Minibinder variants against a bacterial glycosyl transferase family 28 C-terminal domain-containing protein

Target sequence: MIFVTVGSRNYPFDRLFKRLDALYEDGTLTESMFAQIGTSTYKPKNYDFKEFVSPEEFVELIEKADIVVTHGASGSIMKALNAGKKVIAVTRLEKYGEHINDHQIQNNEAFSSNKYVLMADLELDDLGECFKKIYNGTADIVPWENKDPLAIVKMIDKFIQENW

Starting binder sequence: SSDDEFVLRVLEKGKKSSNSEAKELNKEVVKNFNKYKKKAEKSKDPKDKQRLKRELLIKVATPFEVLYNLVKLQ

Predicted structure:
Amino acid sequence: MIFVTVGSRNYPFDRLFKRLDALYEDGTLTESMFAQIGTSTYKPKNYDFKEFVSPEEFVELIEKADIVVTHGASGSIMKALNAGKKVIAVTRLEKYGEHINDHQIQNNEAFSSNKYVLMADLELDDLGECFKKIYNGTADIVPWENKDPLAIVKMIDKFIQENW
Amino acid sequence: SSDDEFVLRVLEKGKKSSNSEAKELNKEVVKNFNKYKKKAEKSKDPKDKQRLKRELLIKVATPFEVLYNLVKLQ
Repeated sequence: MIFVTVGSRNYPFDRLFKRLDALYEDGTLTESMFAQIGTSTYKPKNYDFKEFVSPEEFVELIEKADIVVTHGASGSIMKALNAGKKVIAVTRLEKYGEHINDHQIQNNEAFSSNKYVLMADLELDDLGECFKKIYNGTADIVPWENKDPLAIVKMIDKFIQENW
Repeated sequence: SSDDEFVLRVLEKGKKSSNSEAKELNKEVVKNFNKYKKKAEKSKDPKDKQRLKRELLIKVATPFEVLYNLVKLQ
């Protein structure tokens, strides 16, 4: 199963969801997909979608997924990586009205240059190739190596208790 | 403690980062630390102080984790 999530931002990302439909229509994608489309106005034709999901639904969708497609919000990327998922990172661009600025380029490049995600082209022209590389085992990605999130929370809690 | 050193080093690196999301997360974490410290200092009730510390932890845990990883990836 593929899970697509673009957060709950006030900006649409219709360009992504149209591109995903085109990949079903040309036969590149055949497995099931669930997309959280947020405020996007385009309605997918070839896969299931919801505008928003509960926190519980989000956890369930992440756990079911083999591949997570998410935008250049570092929190969204890290949730998928912490769950051990393969990530395709897509970039919201200011010129398409998808974000207030182009900050997502920097964020996606930080993870991609370290080989933790497969970053699609800014125009999404290679999105189909990103899926194929994951399916073929040829994607240039490495396992996510991070400090245990519980250890980080414990360190912050101890810092707070000791200084306040 | 060594945990103090870890937290402070991450915040120092975030402040100096060329990544604008890291800078914004750093500002958010520091802002919440300062805000809740002032609230806790005004409280006369130990239970209320502990509640405020818990709220602070909930507010800063995720932003700090993201910040740490952005700084590490740089």

The site had two main parts. A mostly hydrophobic stretch near the target's C terminus, including Ile152, Met155, Ile156, Phe159, Ile160 and Trp164, met all three helices of the 74-residue binder. A mixed polar and nonpolar patch around target Ser74, Met78, Asn107 and Phe111 met the start of helix 2 and the end of helix 3.

All structures, and every gain, loss or neutral effect, were computational estimates rather than measurements. Each variant carried edits to the best binder so far, called the template, and was compared with it.

The first variant, p.Phe6Asp + p.Leu57Phe, replaced a helix 1 ring lying against target Lys147 and Met155, and a helix 3 leucine touching target Val153, Ile156, Asp157 and Ile160. Predicted binding was about the same, and the template was kept. Binder Asp6 retained only target Met155, while Phe57 kept all the leucine's partners. The ring at position 6 may have been dispensable, though the edits could have offset each other.

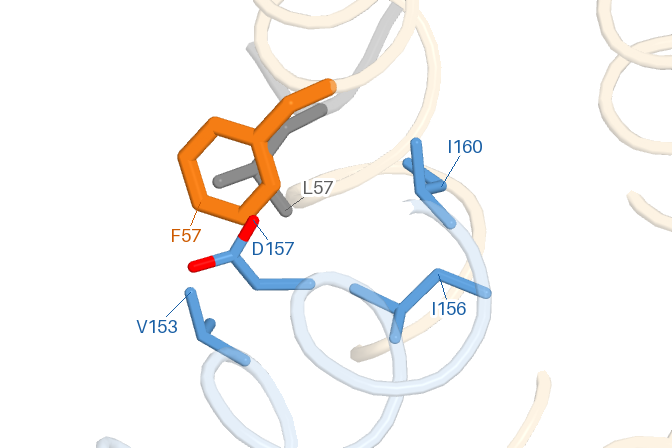
Edit p.Leu57Phe, with the old side chain gray, the new one orange, and target Val153, Ile156, Asp157 and Ile160 blue. Dashes in these pictures mark polar contacts in a single prediction; a bond that most other predictions lack is treated as absent in the text.

In p.Ala61Gln + p.Glu65His, both on helix 3, the alanine had grazed target Val153 and Ile156, and the glutamate had rested against target Met78 and Pro149. The predicted loss was large. The binder could not be placed reliably, so its new contacts were unknown; glutamine may have been too big for the alanine's space.

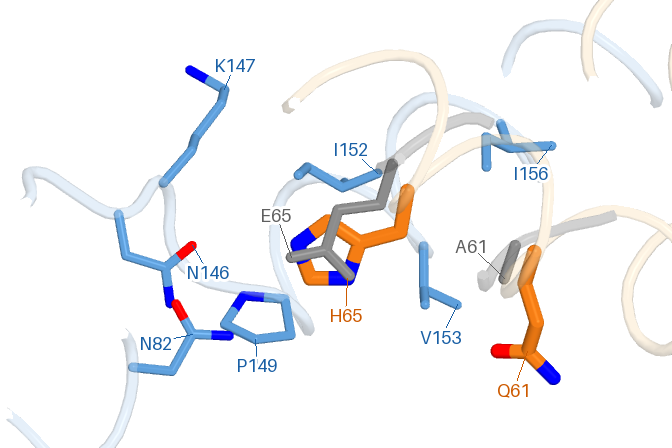
Edits p.Ala61Gln + p.Glu65His with target Pro149, Ile152, Val153 and Ile156.

Variant p.Gln50Leu + p.Leu57Ile changed a helix 3 glutamine that brushed target Gln161, along with the leucine facing target Val153, Ile156, Asp157 and Ile160. Expected affinity hardly moved, and neither edit was kept. Binder Leu50 had no stable partner, and Ile57 reached only target Asp157 and Ile160. New polar contacts, including a salt bridge from binder Lys53 to target Asp157, perhaps compensated.

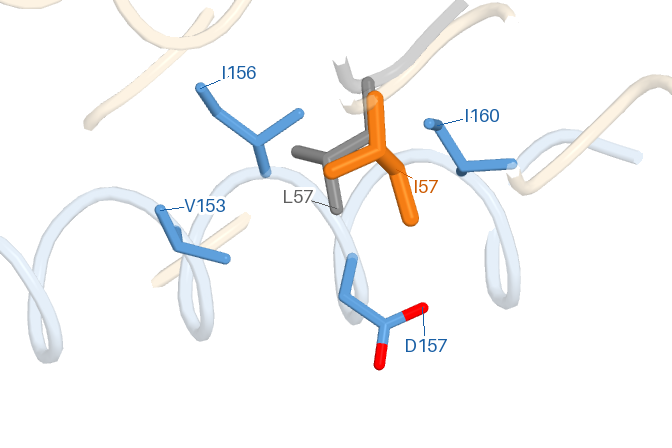
Edit p.Leu57Ile beside target Val153, Ile156, Asp157 and Ile160.

In p.Gln50Asn + p.Tyr68Leu, the same glutamine changed with a helix 3 tyrosine that contacted target Lys147 and Ile152. The pair was predicted to weaken binding. Binder Asn50 made no lasting contact, Leu68 held only target Ile152, and binder Phe64 lost its own contact there. Leucine probably covered this surface less well than the ring.

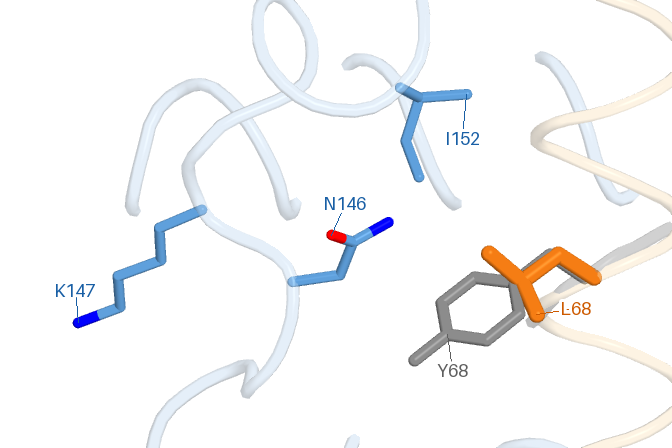
Edit p.Tyr68Leu near target Asn146, Lys147 and Ile152.

Next, p.Ala61Met + p.Tyr68Ile replaced the alanine near target Val153 and Ile156 and the tyrosine on target Lys147 and Ile152. By the model, this variant was far less likely to bind, and it had no dependable placement. Crowding at position 61, loss of the ring at 68, or both would fit the earlier results.

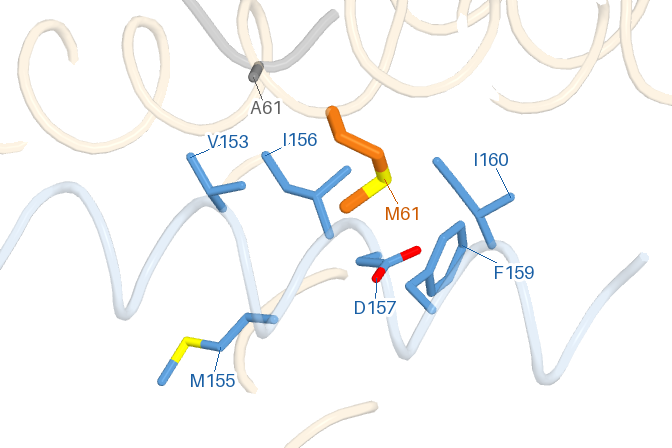
Edit p.Ala61Met, overlaid on the template's pose, with target Val153, Ile156 and Asp157.

Variant p.Phe6Glu + p.Val66Ile altered the ring against target Lys147 and Met155 and a helix 3 valine against target Ser74 and Met78. It was expected to enhance affinity and became the template. Binder Glu6 touched target Met155, and Ile66 met target Gly75 and Met78. Binder Val7 gained target Met155 and Ile156, although binder Leu57 lost target Val153 and Ile156. Isoleucine's extra carbon may have improved the fit, but neither edit was tested alone.

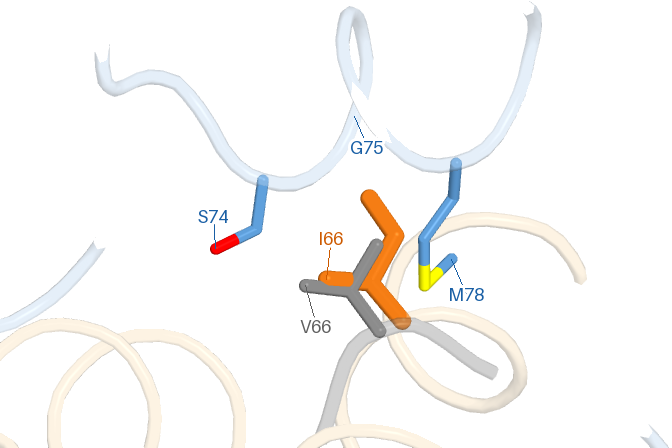
Edit p.Val66Ile with target Ser74, Gly75 and Met78.

In p.Asp4Phe + p.Asn19Leu, the helix 1 aspartate had touched target Phe159, hydrogen-bonded to Asn163 and sat near the like-charged Glu162; the loop asparagine had touched target Gln106. A predicted gain made this the new template. Binder Phe4 lay against target Phe159 and Asn163, and Leu19 spanned target Gln106 and Ala110. Added nonpolar contact or relief of charge repulsion may have outweighed the loss of binder Asp3's salt bridge to target Lys158.

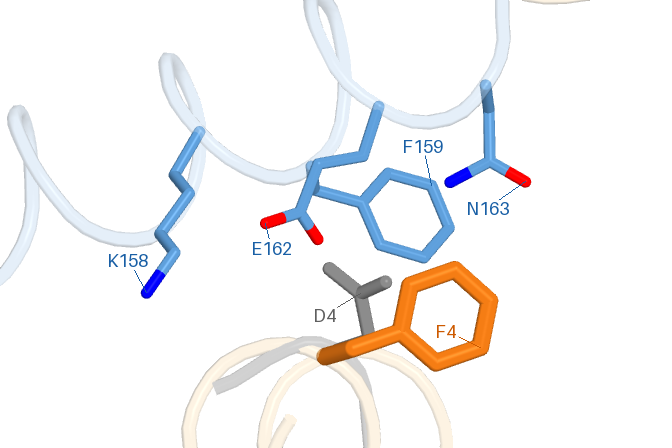
Edit p.Asp4Phe among target Lys158, Phe159, Glu162 and Asn163.

Variant p.Phe4Asp + p.Asn69Val removed that ring from target Phe159 and Asn163 and replaced a helix 3 asparagine touching target Met78 and Trp144. It was superior by the score and was carried forward as the template. Binder Asp4 recovered its earlier contacts, and Asp3 its salt bridge. Binder Val69 reached target Phe111 as well as Met78 and Trp144, a hydrophobic cluster that plausibly suited valine better than an amide. The restored polar contacts could also have contributed.

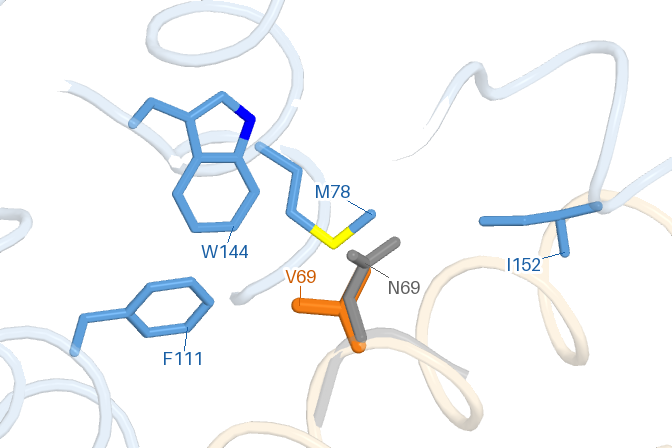
Edit p.Asn69Val with target Met78, Phe111, Trp144 and Ile152.

Two helix 3 leucines changed in p.Leu56Trp + p.Leu73Ile. The first had contacted target Ile160 and Trp164; the second had nestled among target Ala110, Phe111, Asn114 and Tyr116, with a backbone hydrogen bond to Asn114. The edits were expected to reduce affinity sharply, and no trustworthy complex emerged. Tryptophan's bulk or isoleucine's branching near the backbone may have spoiled the fit.

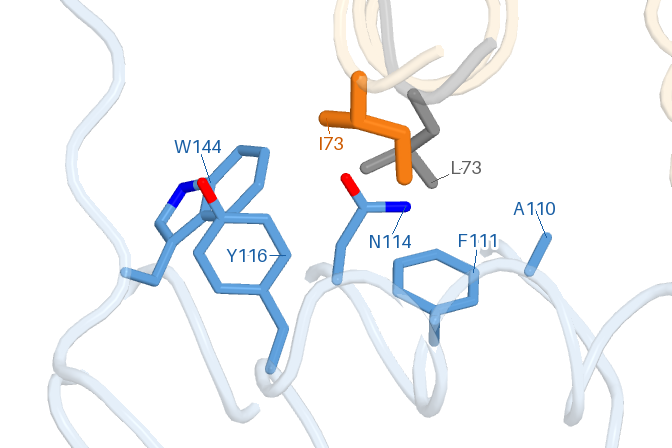
Edit p.Leu73Ile beside target Ala110, Phe111, Asn114 and Tyr116.

Variant p.Leu19Phe + p.Glu24Asn replaced the loop leucine on target Gln106 and Ala110 and a helix 2 glutamate that skimmed target His103. It was far inferior by the score. With its position uncertain, contacts could not explain why, though the ring may have been too large.

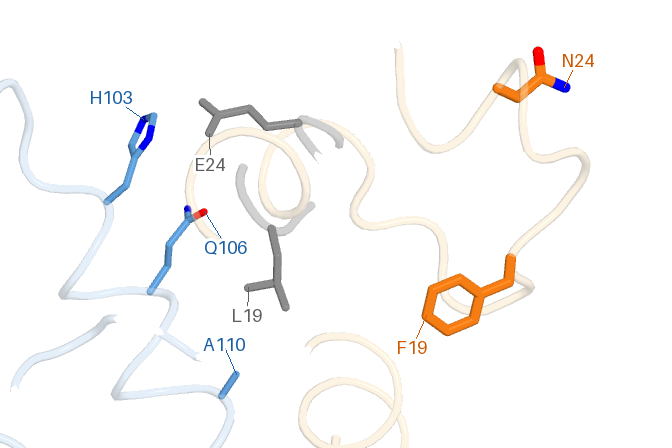
Edits p.Leu19Phe + p.Glu24Asn, overlaid on the template's pose, with target His103, Gln106 and Ala110.

In p.Leu56Tyr + p.Phe64Asp, the leucine had met target Ile160 and Trp164, and the helix 3 phenylalanine had covered target Ile152, Met155 and Ile156. Binding was predicted to weaken greatly, with no reliable arrangement of the chains. Burying a charge among nonpolar side chains was probably costly, and a ring at position 56 may have added strain.

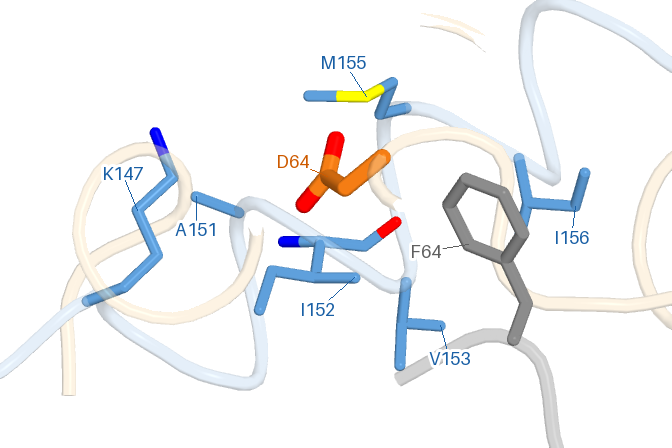
Edit p.Phe64Asp, overlaid on the template's pose, with target Ile152, Met155 and Ile156.

The pair p.Ser18Leu + p.Lys37Phe changed a loop serine in marginal contact with target Gln106 and a helix 2 lysine lying along target Trp164. A large predicted loss followed. The complex was too uncertain to show a cause, but both edits put hydrophobic groups at possibly exposed positions.

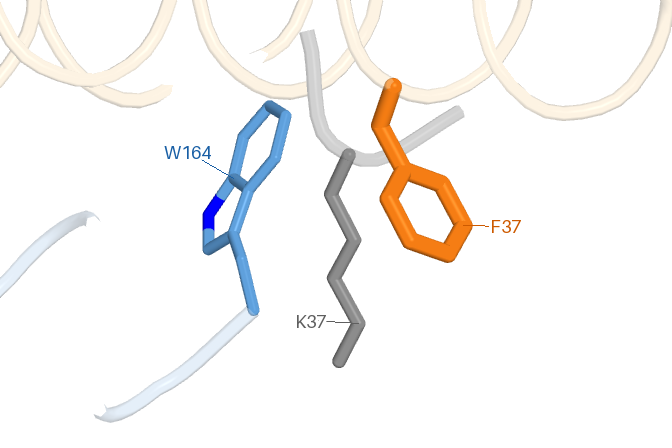
Edit p.Lys37Phe, overlaid on the template's pose, with target Trp164.

Both edits of p.Glu21Arg + p.Phe33Tyr fell on helix 2. The glutamate had hydrogen-bonded to target Ser74 and Asn107, and the phenylalanine had touched target Ile156, Phe159 and Ile160. The model rated the variant much less likely to bind and could not settle its position. Arginine cannot accept hydrogen bonds as glutamate does, and tyrosine's hydroxyl may have been unwelcome in nonpolar surroundings.

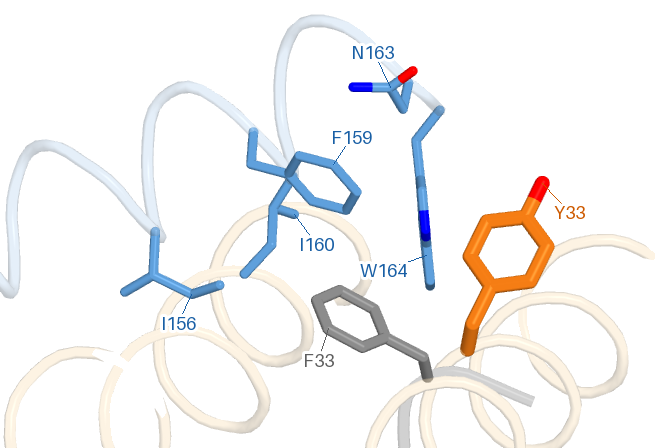
Edit p.Phe33Tyr, overlaid on the template's pose, with target Ile156, Phe159 and Ile160.

Variant p.Glu21Arg + p.Phe64Met replaced the same hydrogen-bonding glutamate and the ring over target Ile152, Met155 and Ile156. Expected affinity fell steeply, again without a credible placement. The shared arginine was a natural suspect, but its companion edits each altered a hydrophobic contact and could have done the damage themselves.

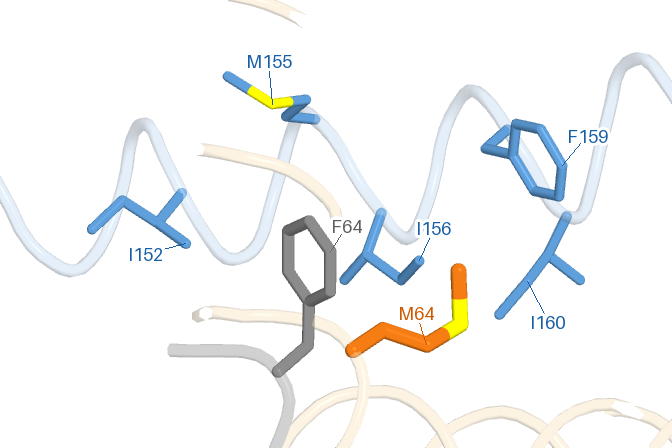
Edit p.Phe64Met, overlaid on the template's pose, with target Ile152, Met155 and Ile156.

In p.Ile66Trp + p.Leu73Phe, the isoleucine had sat against target Gly75 and Met78, and the leucine against target Ala110, Phe111, Asn114 and Tyr116. The result was a heavy predicted loss with no well-defined complex. Aromatic rings may have overfilled spaces that suited smaller aliphatic side chains.

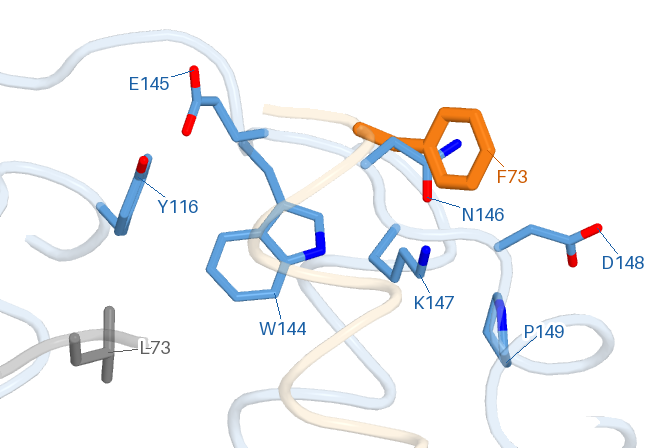
Edit p.Leu73Phe, overlaid on the template's pose, with target Tyr116, Trp144 and Glu145.

On helix 3, p.Leu52Gln + p.Leu57Val changed one leucine with no persistent target partner and another touching target Asp157 and Ile160. This was predicted to weaken binding severely, and the new contacts could not be determined. Glutamine may have disturbed the binder's own packing, while valine is shorter than leucine and less favorable in helices.

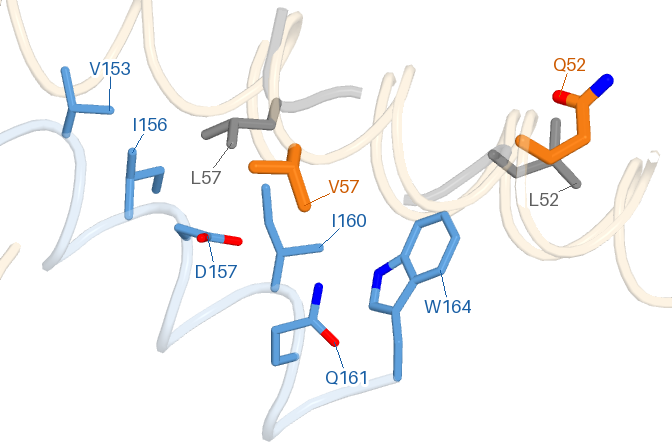
Edits p.Leu52Gln + p.Leu57Val, overlaid on the template's pose, with target Asp157, Ile160 and Trp164.

Variant p.Phe33Leu + p.Leu56Trp shrank the side chain on target Ile156, Phe159 and Ile160 and enlarged the one on target Ile160 and Trp164. By the score it was greatly inferior, and its placement was unresolved. Every variant with a ring at position 56 had fared badly, suggesting limited room, although each carried a second edit.

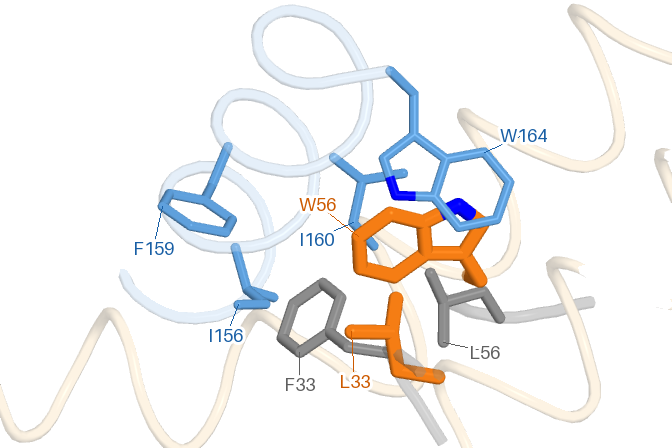
Edits p.Phe33Leu + p.Leu56Trp, overlaid on the template's pose, with target Ile156, Phe159, Ile160 and Trp164.

In p.Asp4Tyr + p.Leu70Tyr, the aspartate had engaged target Phe159 and Asn163, and the helix 3 leucine had touched target Ser74 and Phe111. The edits were expected to reduce affinity greatly. Binder Tyr4 met target Met155 instead, while Tyr70 hydrogen-bonded to target Asn107 and touched Ala110. Binder Asp3 lost its salt bridge, and binder Glu65 lost target Pro149. Since a ring at position 4 and loss of that bridge had been tolerated before, disrupted packing at 70 was a plausible but unproven cause.

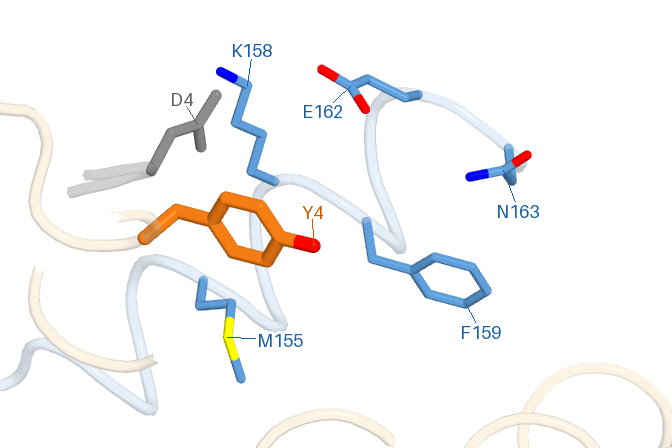
Edit p.Asp4Tyr among target Met155, Lys158, Phe159, Glu162 and Asn163.

The best design overall was the template produced by p.Phe4Asp + p.Asn69Val. It differed from the start by p.Phe6Glu + p.Asn19Leu + p.Val66Ile + p.Asn69Val, was predicted to bind far better, and had a confidently modelled interface.

Final binder sequence: SSDDEEVLRVLEKGKKSSLSEAKELNKEVVKNFNKYKKKAEKSKDPKDKQRLKRELLIKVATPFEILYVLVKLQ

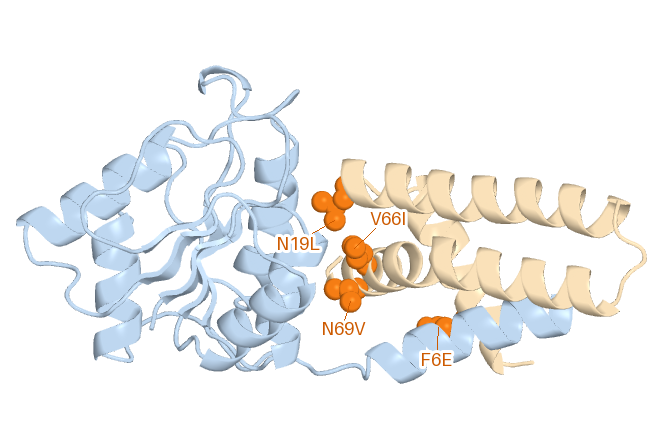
The final complex, with the target pale blue, the binder pale orange and side chains that differ from the start as orange spheres.

The predictions favored hydrophobic cover of the target's C-terminal stretch by binder Val7, Leu8, Phe33, Leu56, Leu57, Phe64 and Tyr68, with rings retained at 33, 64 and 68 and a small residue at 61. Around target Met78, Ala110, Phe111 and Trp144, they favored medium-sized aliphatic side chains, namely binder Leu19, Ile66, Val69, Leu70 and Leu73. Polar support came from binder Glu21 to target Ser74 and Asn107, binder Ser20 to target His103 and Gln106, and binder Asp3 to target Lys158. Binder position 6 tolerated an acid, and position 4 either aspartate or phenylalanine.

The predictions disfavored variants with rings at binder positions 19, 37, 56, 66, 70 or 73, larger residues at 61, arginine at 21, or replacements for the rings at 33, 64 and 68. Because edits always came in pairs, these preferences remained inferences, best supported where several variants agreed.